Mutations in a minibinder against an LppP/LprE family lipoprotein

The target is an LppP/LprE family lipoprotein from Actinomycetes.

Target sequence: MRFSRTLPLLASVTLVAASCGWSPPNAGPSTSNGCKTEDSPSADTVATAVQGLGSGWHETASGHTGDCRLHWVVVGTGDTALDAPVQVLFFDRNSPLGPPTPRPRPYTTVVPLGDKIATVQYQWRQGADKPCCPTGIAQVRFQIGDDGKLKALDPIPNA

Starting binder sequence: MKEETKYKILEVKGKYVVYELTKIKDGDEEYYRAKAYLFEKDKNGKIIPKEKIEIGSQESLKEIIEKLKKTVENHIDNHDKGFLDKEDAEKVLQ

The two are predicted to dock like this:
Amino acid sequence: MRFSRTLPLLASVTLVAASCGWSPPNAGPSTSNGCKTEDSPSADTVATAVQGLGSGWHETASGHTGDCRLHWVVVGTGDTALDAPVQVLFFDRNSPLGPPTPRPRPYTTVVPLGDKIATVQYQWRQGADKPCCPTGIAQVRFQIGDDGKLKALDPIPNA
Amino acid sequence: MKEETKYKILEVKGKYVVYELTKIKDGDEEYYRAKAYLFEKDKNGKIIPKEKIEIGSQESLKEIIEKLKKTVENHIDNHDKGFLDKEDAEKVLQ
Repeated sequence: MRFSRTLPLLASVTLVAASCGWSPPNAGPSTSNGCKTEDSPSADTVATAVQGLGSGWHETASGHTGDCRLHWVVVGTGDTALDAPVQVLFFDRNSPLGPPTPRPRPYTTVVPLGDKIATVQYQWRQGADKPCCPTGIAQVRFQIGDDGKLKALDPIPNA
Repeated sequence: MKEETKYKILEVKGKYVVYELTKIKDGDEEYYRAKAYLFEKDKNGKIIPKEKIEIGSQESLKEIIEKLKKTVENHIDNHDKGFLDKEDAEKVLQ
């Protein structure tokens, strides 16, 4: 009886057979990229917004909501540190909405999403956390509000 | 530096999460990184990968699994897409 309590837990964590013939679903087709050109920010609009952050910033990822209205780019500086700064820039089609936070934050990603909401995942170091391993984590939902401005639906951590 | 990656299943709130767990050894440092994978079914019932949630890293297996659970739980509360039932999750890994 005592062996069964510890062995099942360890076995479920260390199951290796999952790698037989399976490949991670990565960089698979951007099947969610079905937005018309007129519903998307132009390259000039994106470049102008990125330039507004200063020199050295460049796009590392992009996405949009299922209704093709809310768009974003994720930008970084090429810094390889685990806590390198990251920013998100939002667009209402071709109109910039700006970043969700006044300053860049490390460990920032955008989580794939529903029809009108973009979810930004924030992480942060707490106490003695090492750069690899921030223990703070929260998701914040964003949408375009009735006034046409970017609206946070959840508290932004460490605001 | 050495990395070992495994793919596993975890149940959260009756949904099944397929996740990637990478153990990293870099000199004297050892930590774990995880990602959760989101799927949907097409009209023919084929399971298609969609996106991933970056969980990040923690120094211990216990910590990364707890971080994974918290993150997925919050995602389920906000969205009801991209997760599989038990049978489908098992099919993805086999």

All structures here are computer models, and the effects on binding are predicted from them rather than measured.

What happens when the starting binder, the initial template, is mutated from Y to A at position 31, in strand 3?

Result: Predicted affinity falls sharply, and the template stays. Y31 rests against target C132 and C133, whereas the alanine variant cannot be placed reliably. The large ring probably supplies packing that a methyl group cannot.

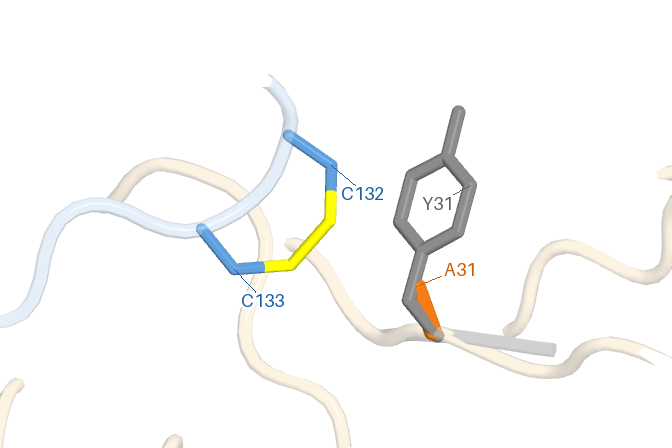
Y to A at position 31, overlaid on the template's pose near target C132 and C133, with the old side chain gray, the new orange and target residues blue. Here and below, any dashes link polar atoms that lie close in one sampled model; only those that persist from model to model count as bonds in the text.

How does N to E at position 78, in helix 1, fare?

Result: It is predicted to destabilize the complex greatly and is dropped. N78 only grazes target R141. Glutamate might seem a natural partner for arginine, but the variant has no dependable docking position, so contacts cannot explain the loss.

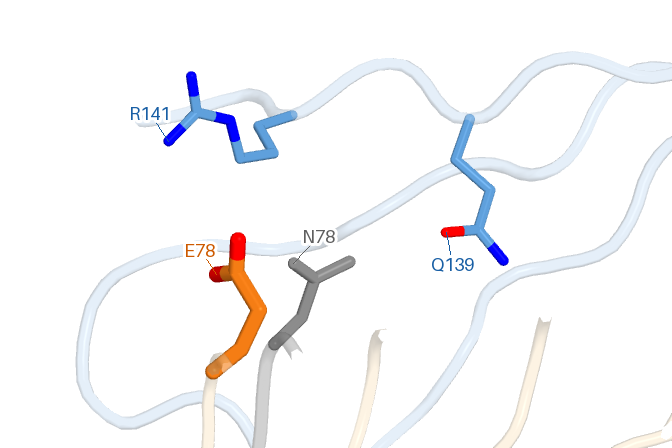
N to E at position 78, with target Q139 and R141.

What follows from I to F at position 53 together with S to D at position 57, both in strand 4?

Result: Predicted affinity is much lower, and neither mutation is kept. In the template, I53 lies against target V111, and S57 skims target C132, C133 and P134. The variant's placement is uncertain; added bulk, added charge or both could be responsible.

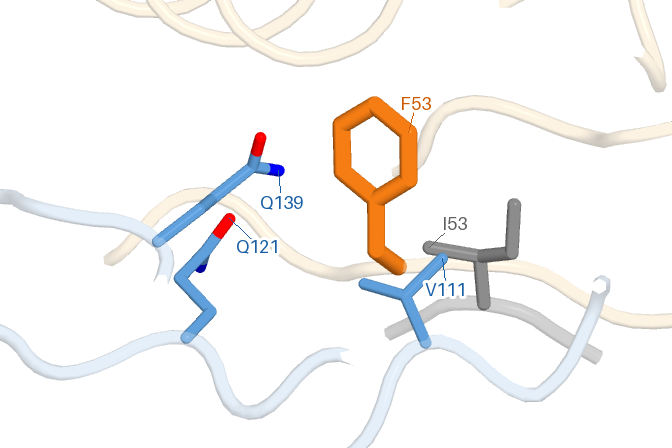
I to F at position 53, with target V111, Q121 and Q139.

What does S to N at position 57 do?

Result: Predicted affinity is about the same, so serine stays. Asparagine hydrogen-bonds to the backbone of target C132 and presses against C133. The binder shifts, and its L38 replaces H79 against target L113. An added hydrogen bond need not help, perhaps because polar groups must shed water to form it.

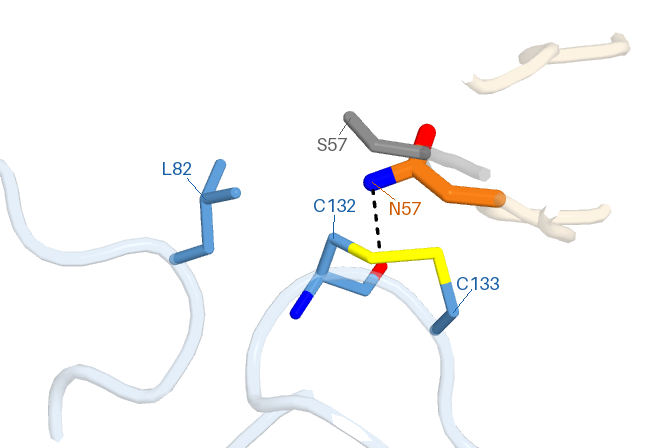
S to N at position 57, with target L82, C132 and C133.

How does strand 4 respond to I to L at position 53 plus G to V at position 56?

Result: The pair is predicted to destabilize the complex and is set aside. Leucine still meets target V111, while valine packs against target Y107 and Q123, where glycine only brushed Q123. The binder moves, gaining contacts along target N26 to G28 but losing packing on P25 and T109. That exchange may be unfavorable, though neither mutation can be singled out.

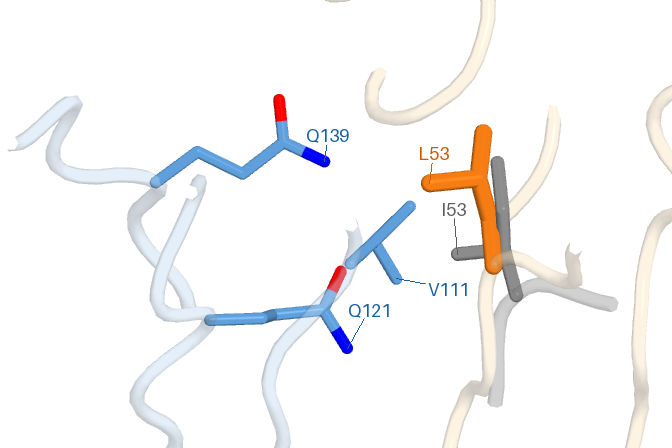
I to L at position 53, with target V111, Q121 and Q139.

What about K to F at position 6, in strand 1, with K to R at position 67, in helix 1?

Result: Predicted affinity falls, and both lysines remain. Position 6 has only glancing contact before and after. Arginine preserves the hydrogen bonds of K67 to target Q123 and the P134 backbone, still packs against I137, and adds a bond to the T135 backbone. These contacts do not account for the decline.

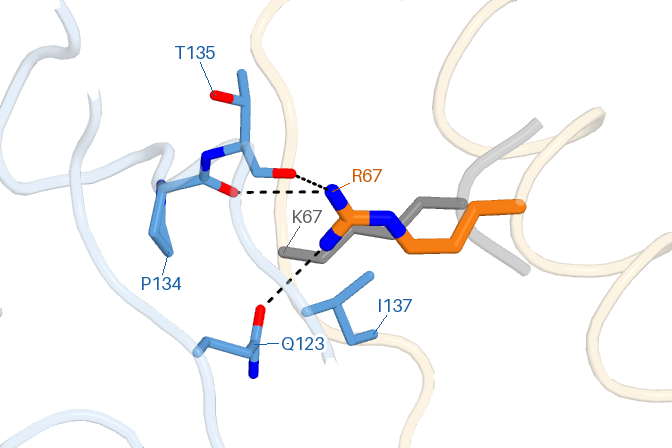
K to R at position 67, with target Q123, P134, T135 and I137.

What is the effect of L to H at position 93, in helix 2?

Result: Predicted affinity rises, and this variant becomes the template. Leucine sits against target A18 and W22, whereas histidine only grazes target S4 and V13. The more polar side chain may suit an exposed position, but the contacts leave the gain unexplained.

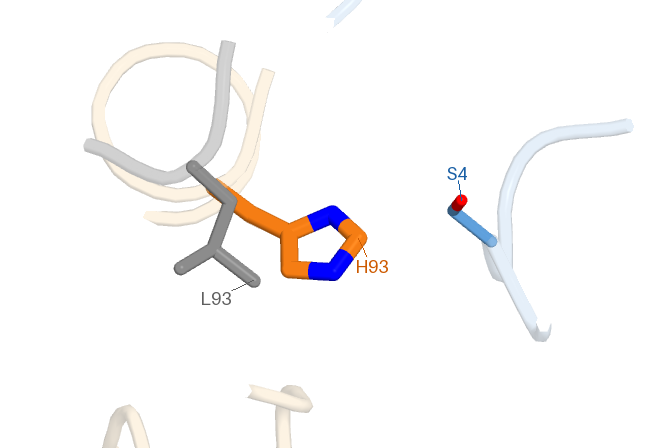
L to H at position 93, with the old binder overlaid on the new pose near target S4.

How does E to F at position 59, in the loop after strand 4, affect the complex?

Result: It is predicted to destabilize the complex strongly, so glutamate stays. E59 packs against target K130 and C133 and forms a salt bridge with K130. In a shifted pose, phenylalanine touches both and also target C132, but cannot pair with a charge. The salt bridge seems worth more than the extra packing.

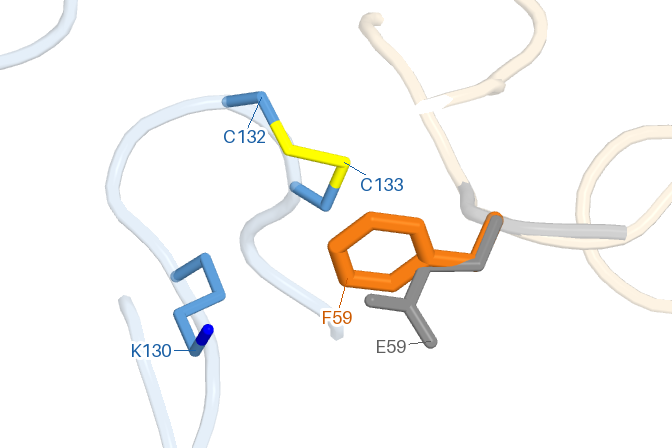
E to F at position 59, with the old binder overlaid on the new pose near target K130, C132 and C133.

What comes of N to F at position 74, in helix 1?

Result: The mutation is predicted to stabilize the complex and joins H93 in the template. N74 scarcely reaches target Q139, while phenylalanine lies against both Q139 and R141. The binder shifts, and its N78 gains a hydrogen bond to R141. A flat ring can pack along long polar side chains, which plausibly helps here.

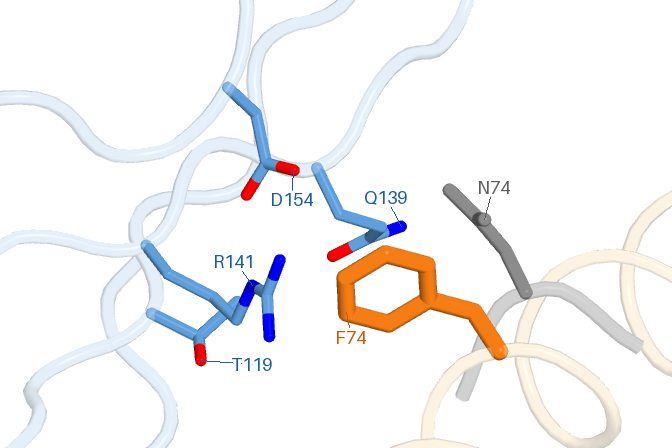
N to F at position 74, with target T119, Q139, R141 and D154.

What happens with Y to F at position 19, in strand 2?

Result: Predicted affinity hardly changes, and the template keeps tyrosine. Although the pose shifts, neither residue touches the target consistently, so the hydroxyl appears to matter little to the interface.

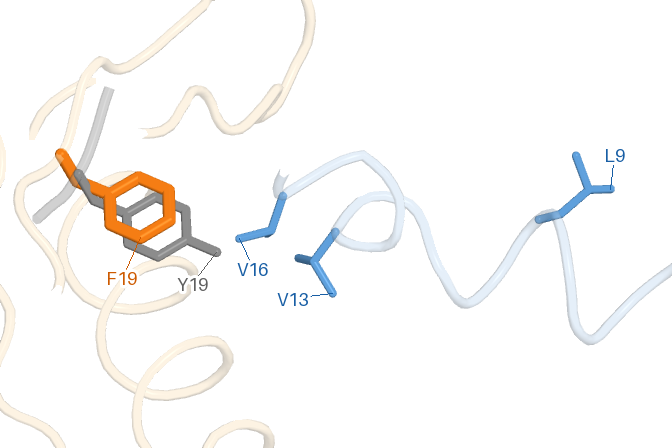
Y to F at position 19, with target L9, V13 and V16.

How does a variant with Y to F at position 7, in strand 1, and S to P at position 57 compare?

Result: Its predicted affinity is lower, and it is dropped. Y7 touches target W22 and P24; phenylalanine retains only W22. Proline turns the light contact of serine into packing against target Y107, C132 and P134. As the binder moves, its Y31 trades target C133 for L82, and hydrogen bonding to target Q123 passes from binder I55 to G56 and Q58. Proline may distort strand 4, but its effect is not isolated.

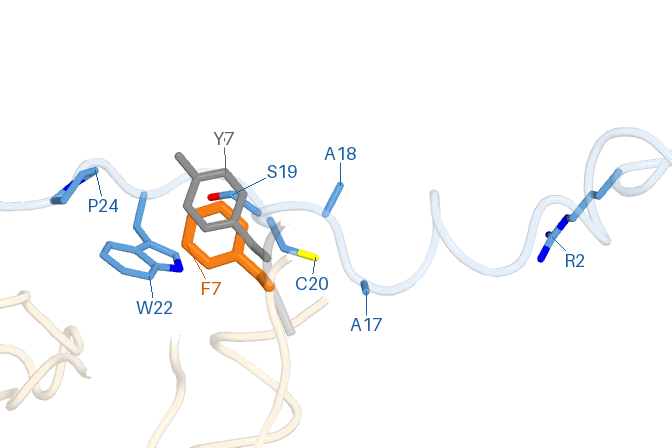
Y to F at position 7, with target residues including W22 and P24.

What follows from Y to D at position 7 combined with F to N at position 74?

Result: Predicted affinity falls steeply, leaving the template unchanged. Aspartate loses target W22 and P24 and only brushes V13. N74 touches and hydrogen-bonds to target Q139 but gives up R141. In the shifted pose, binder N78 loses its bond to R141, and V92 its packing on W22. The earlier comparison at position 74 suggests that removing phenylalanine contributes; the share due to aspartate is unknown.

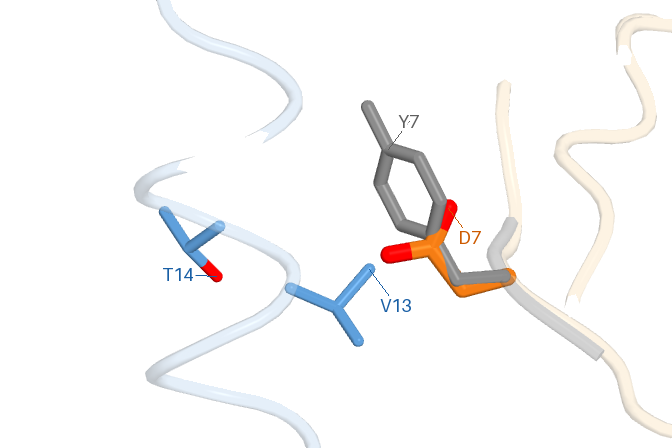
Y to D at position 7, with the old binder overlaid on the new pose near target V13 and T14.

What does Y to L at position 7 do by itself?

Result: Predicted affinity holds roughly level, and tyrosine is retained. Leucine makes no lasting target contact, and the binder shifts so that its V18 also leaves target W22. The packing of Y7 on W22 and P24 therefore looks dispensable.

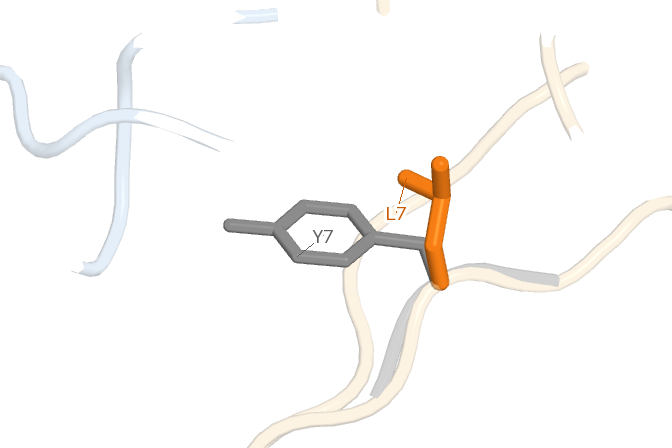
Y to L at position 7, with the old binder overlaid on the new pose.

How do E to L at position 29, in strand 3, and H to L at position 93 fare together?

Result: Predicted affinity is higher, and both enter the template. E29 has no persistent target contact, but in the shifted pose L29 packs against target C132, as binder Y31 does. H93 grazes target W22, and L93 lightly touches S19, C20 and W22. Since histidine was favored at position 93 earlier, the nonpolar contact at position 29 is the likelier cause, although no variant isolates it.

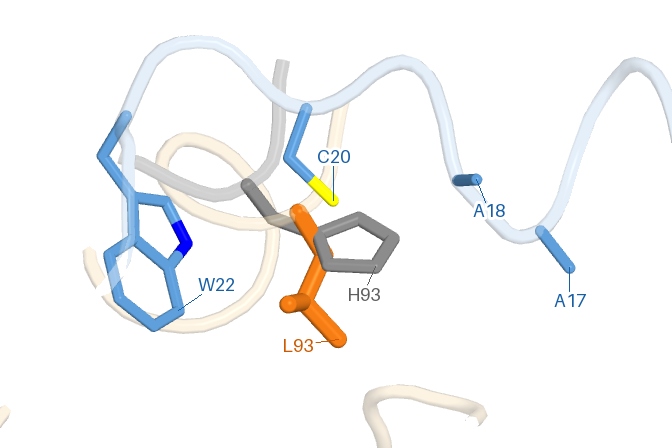
H to L at position 93, with target A17, A18, C20 and W22.

What is the effect of E to D at position 54, in strand 4?

Result: Predicted affinity is essentially unchanged, and glutamate stays. Both residues lie against target T109 and hydrogen-bond through their backbone to target Q121. A backbone bond depends little on side-chain length, which may explain the tolerance.

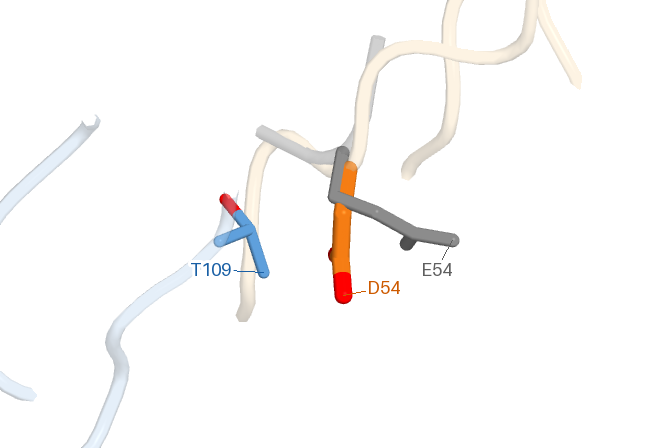
E to D at position 54, with target T109.

The best design overall carries E to L at position 29 and N to F at position 74, with position 93 back at leucine. Its predicted affinity is far higher than that of the starting binder, and its interface is modelled with confidence.

Final binder sequence: MKEETKYKILEVKGKYVVYELTKIKDGDLEYYRAKAYLFEKDKNGKIIPKEKIEIGSQESLKEIIEKLKKTVEFHIDNHDKGFLDKEDAEKVLQ

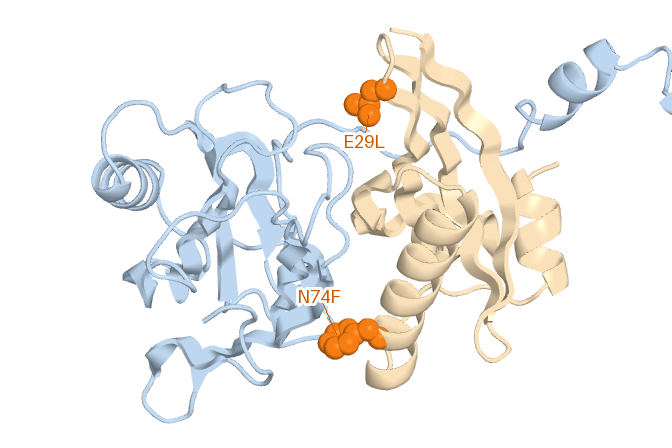
The final complex, with the target pale blue, the binder pale orange and side chains that differ from the start as orange spheres.

Against this target, the predictions favor a binder with aromatic Y31 over target C132 and C133, probably helped by nonpolar L29, and an acidic E59 paired with target K130. In helix 1, they favor aromatic F74 against target T119, Q139 and R141, with neutral N78 hydrogen-bonding to R141. The best design also retains K67 against target Q123, P134 and I137, and backbone bonds from binder E54 and I55 to target Q121 and Q123.

The binder tolerates L7, F19, D54 and N57 without predicted gain, and position 93 shows no clear need for packing. The predictions argue against alanine at 31, phenylalanine at 59 and glutamate at 78. Bulkier residues at 53, 56 or 67, and aspartate or proline at 57, also warrant caution, though each was tried only alongside another mutation.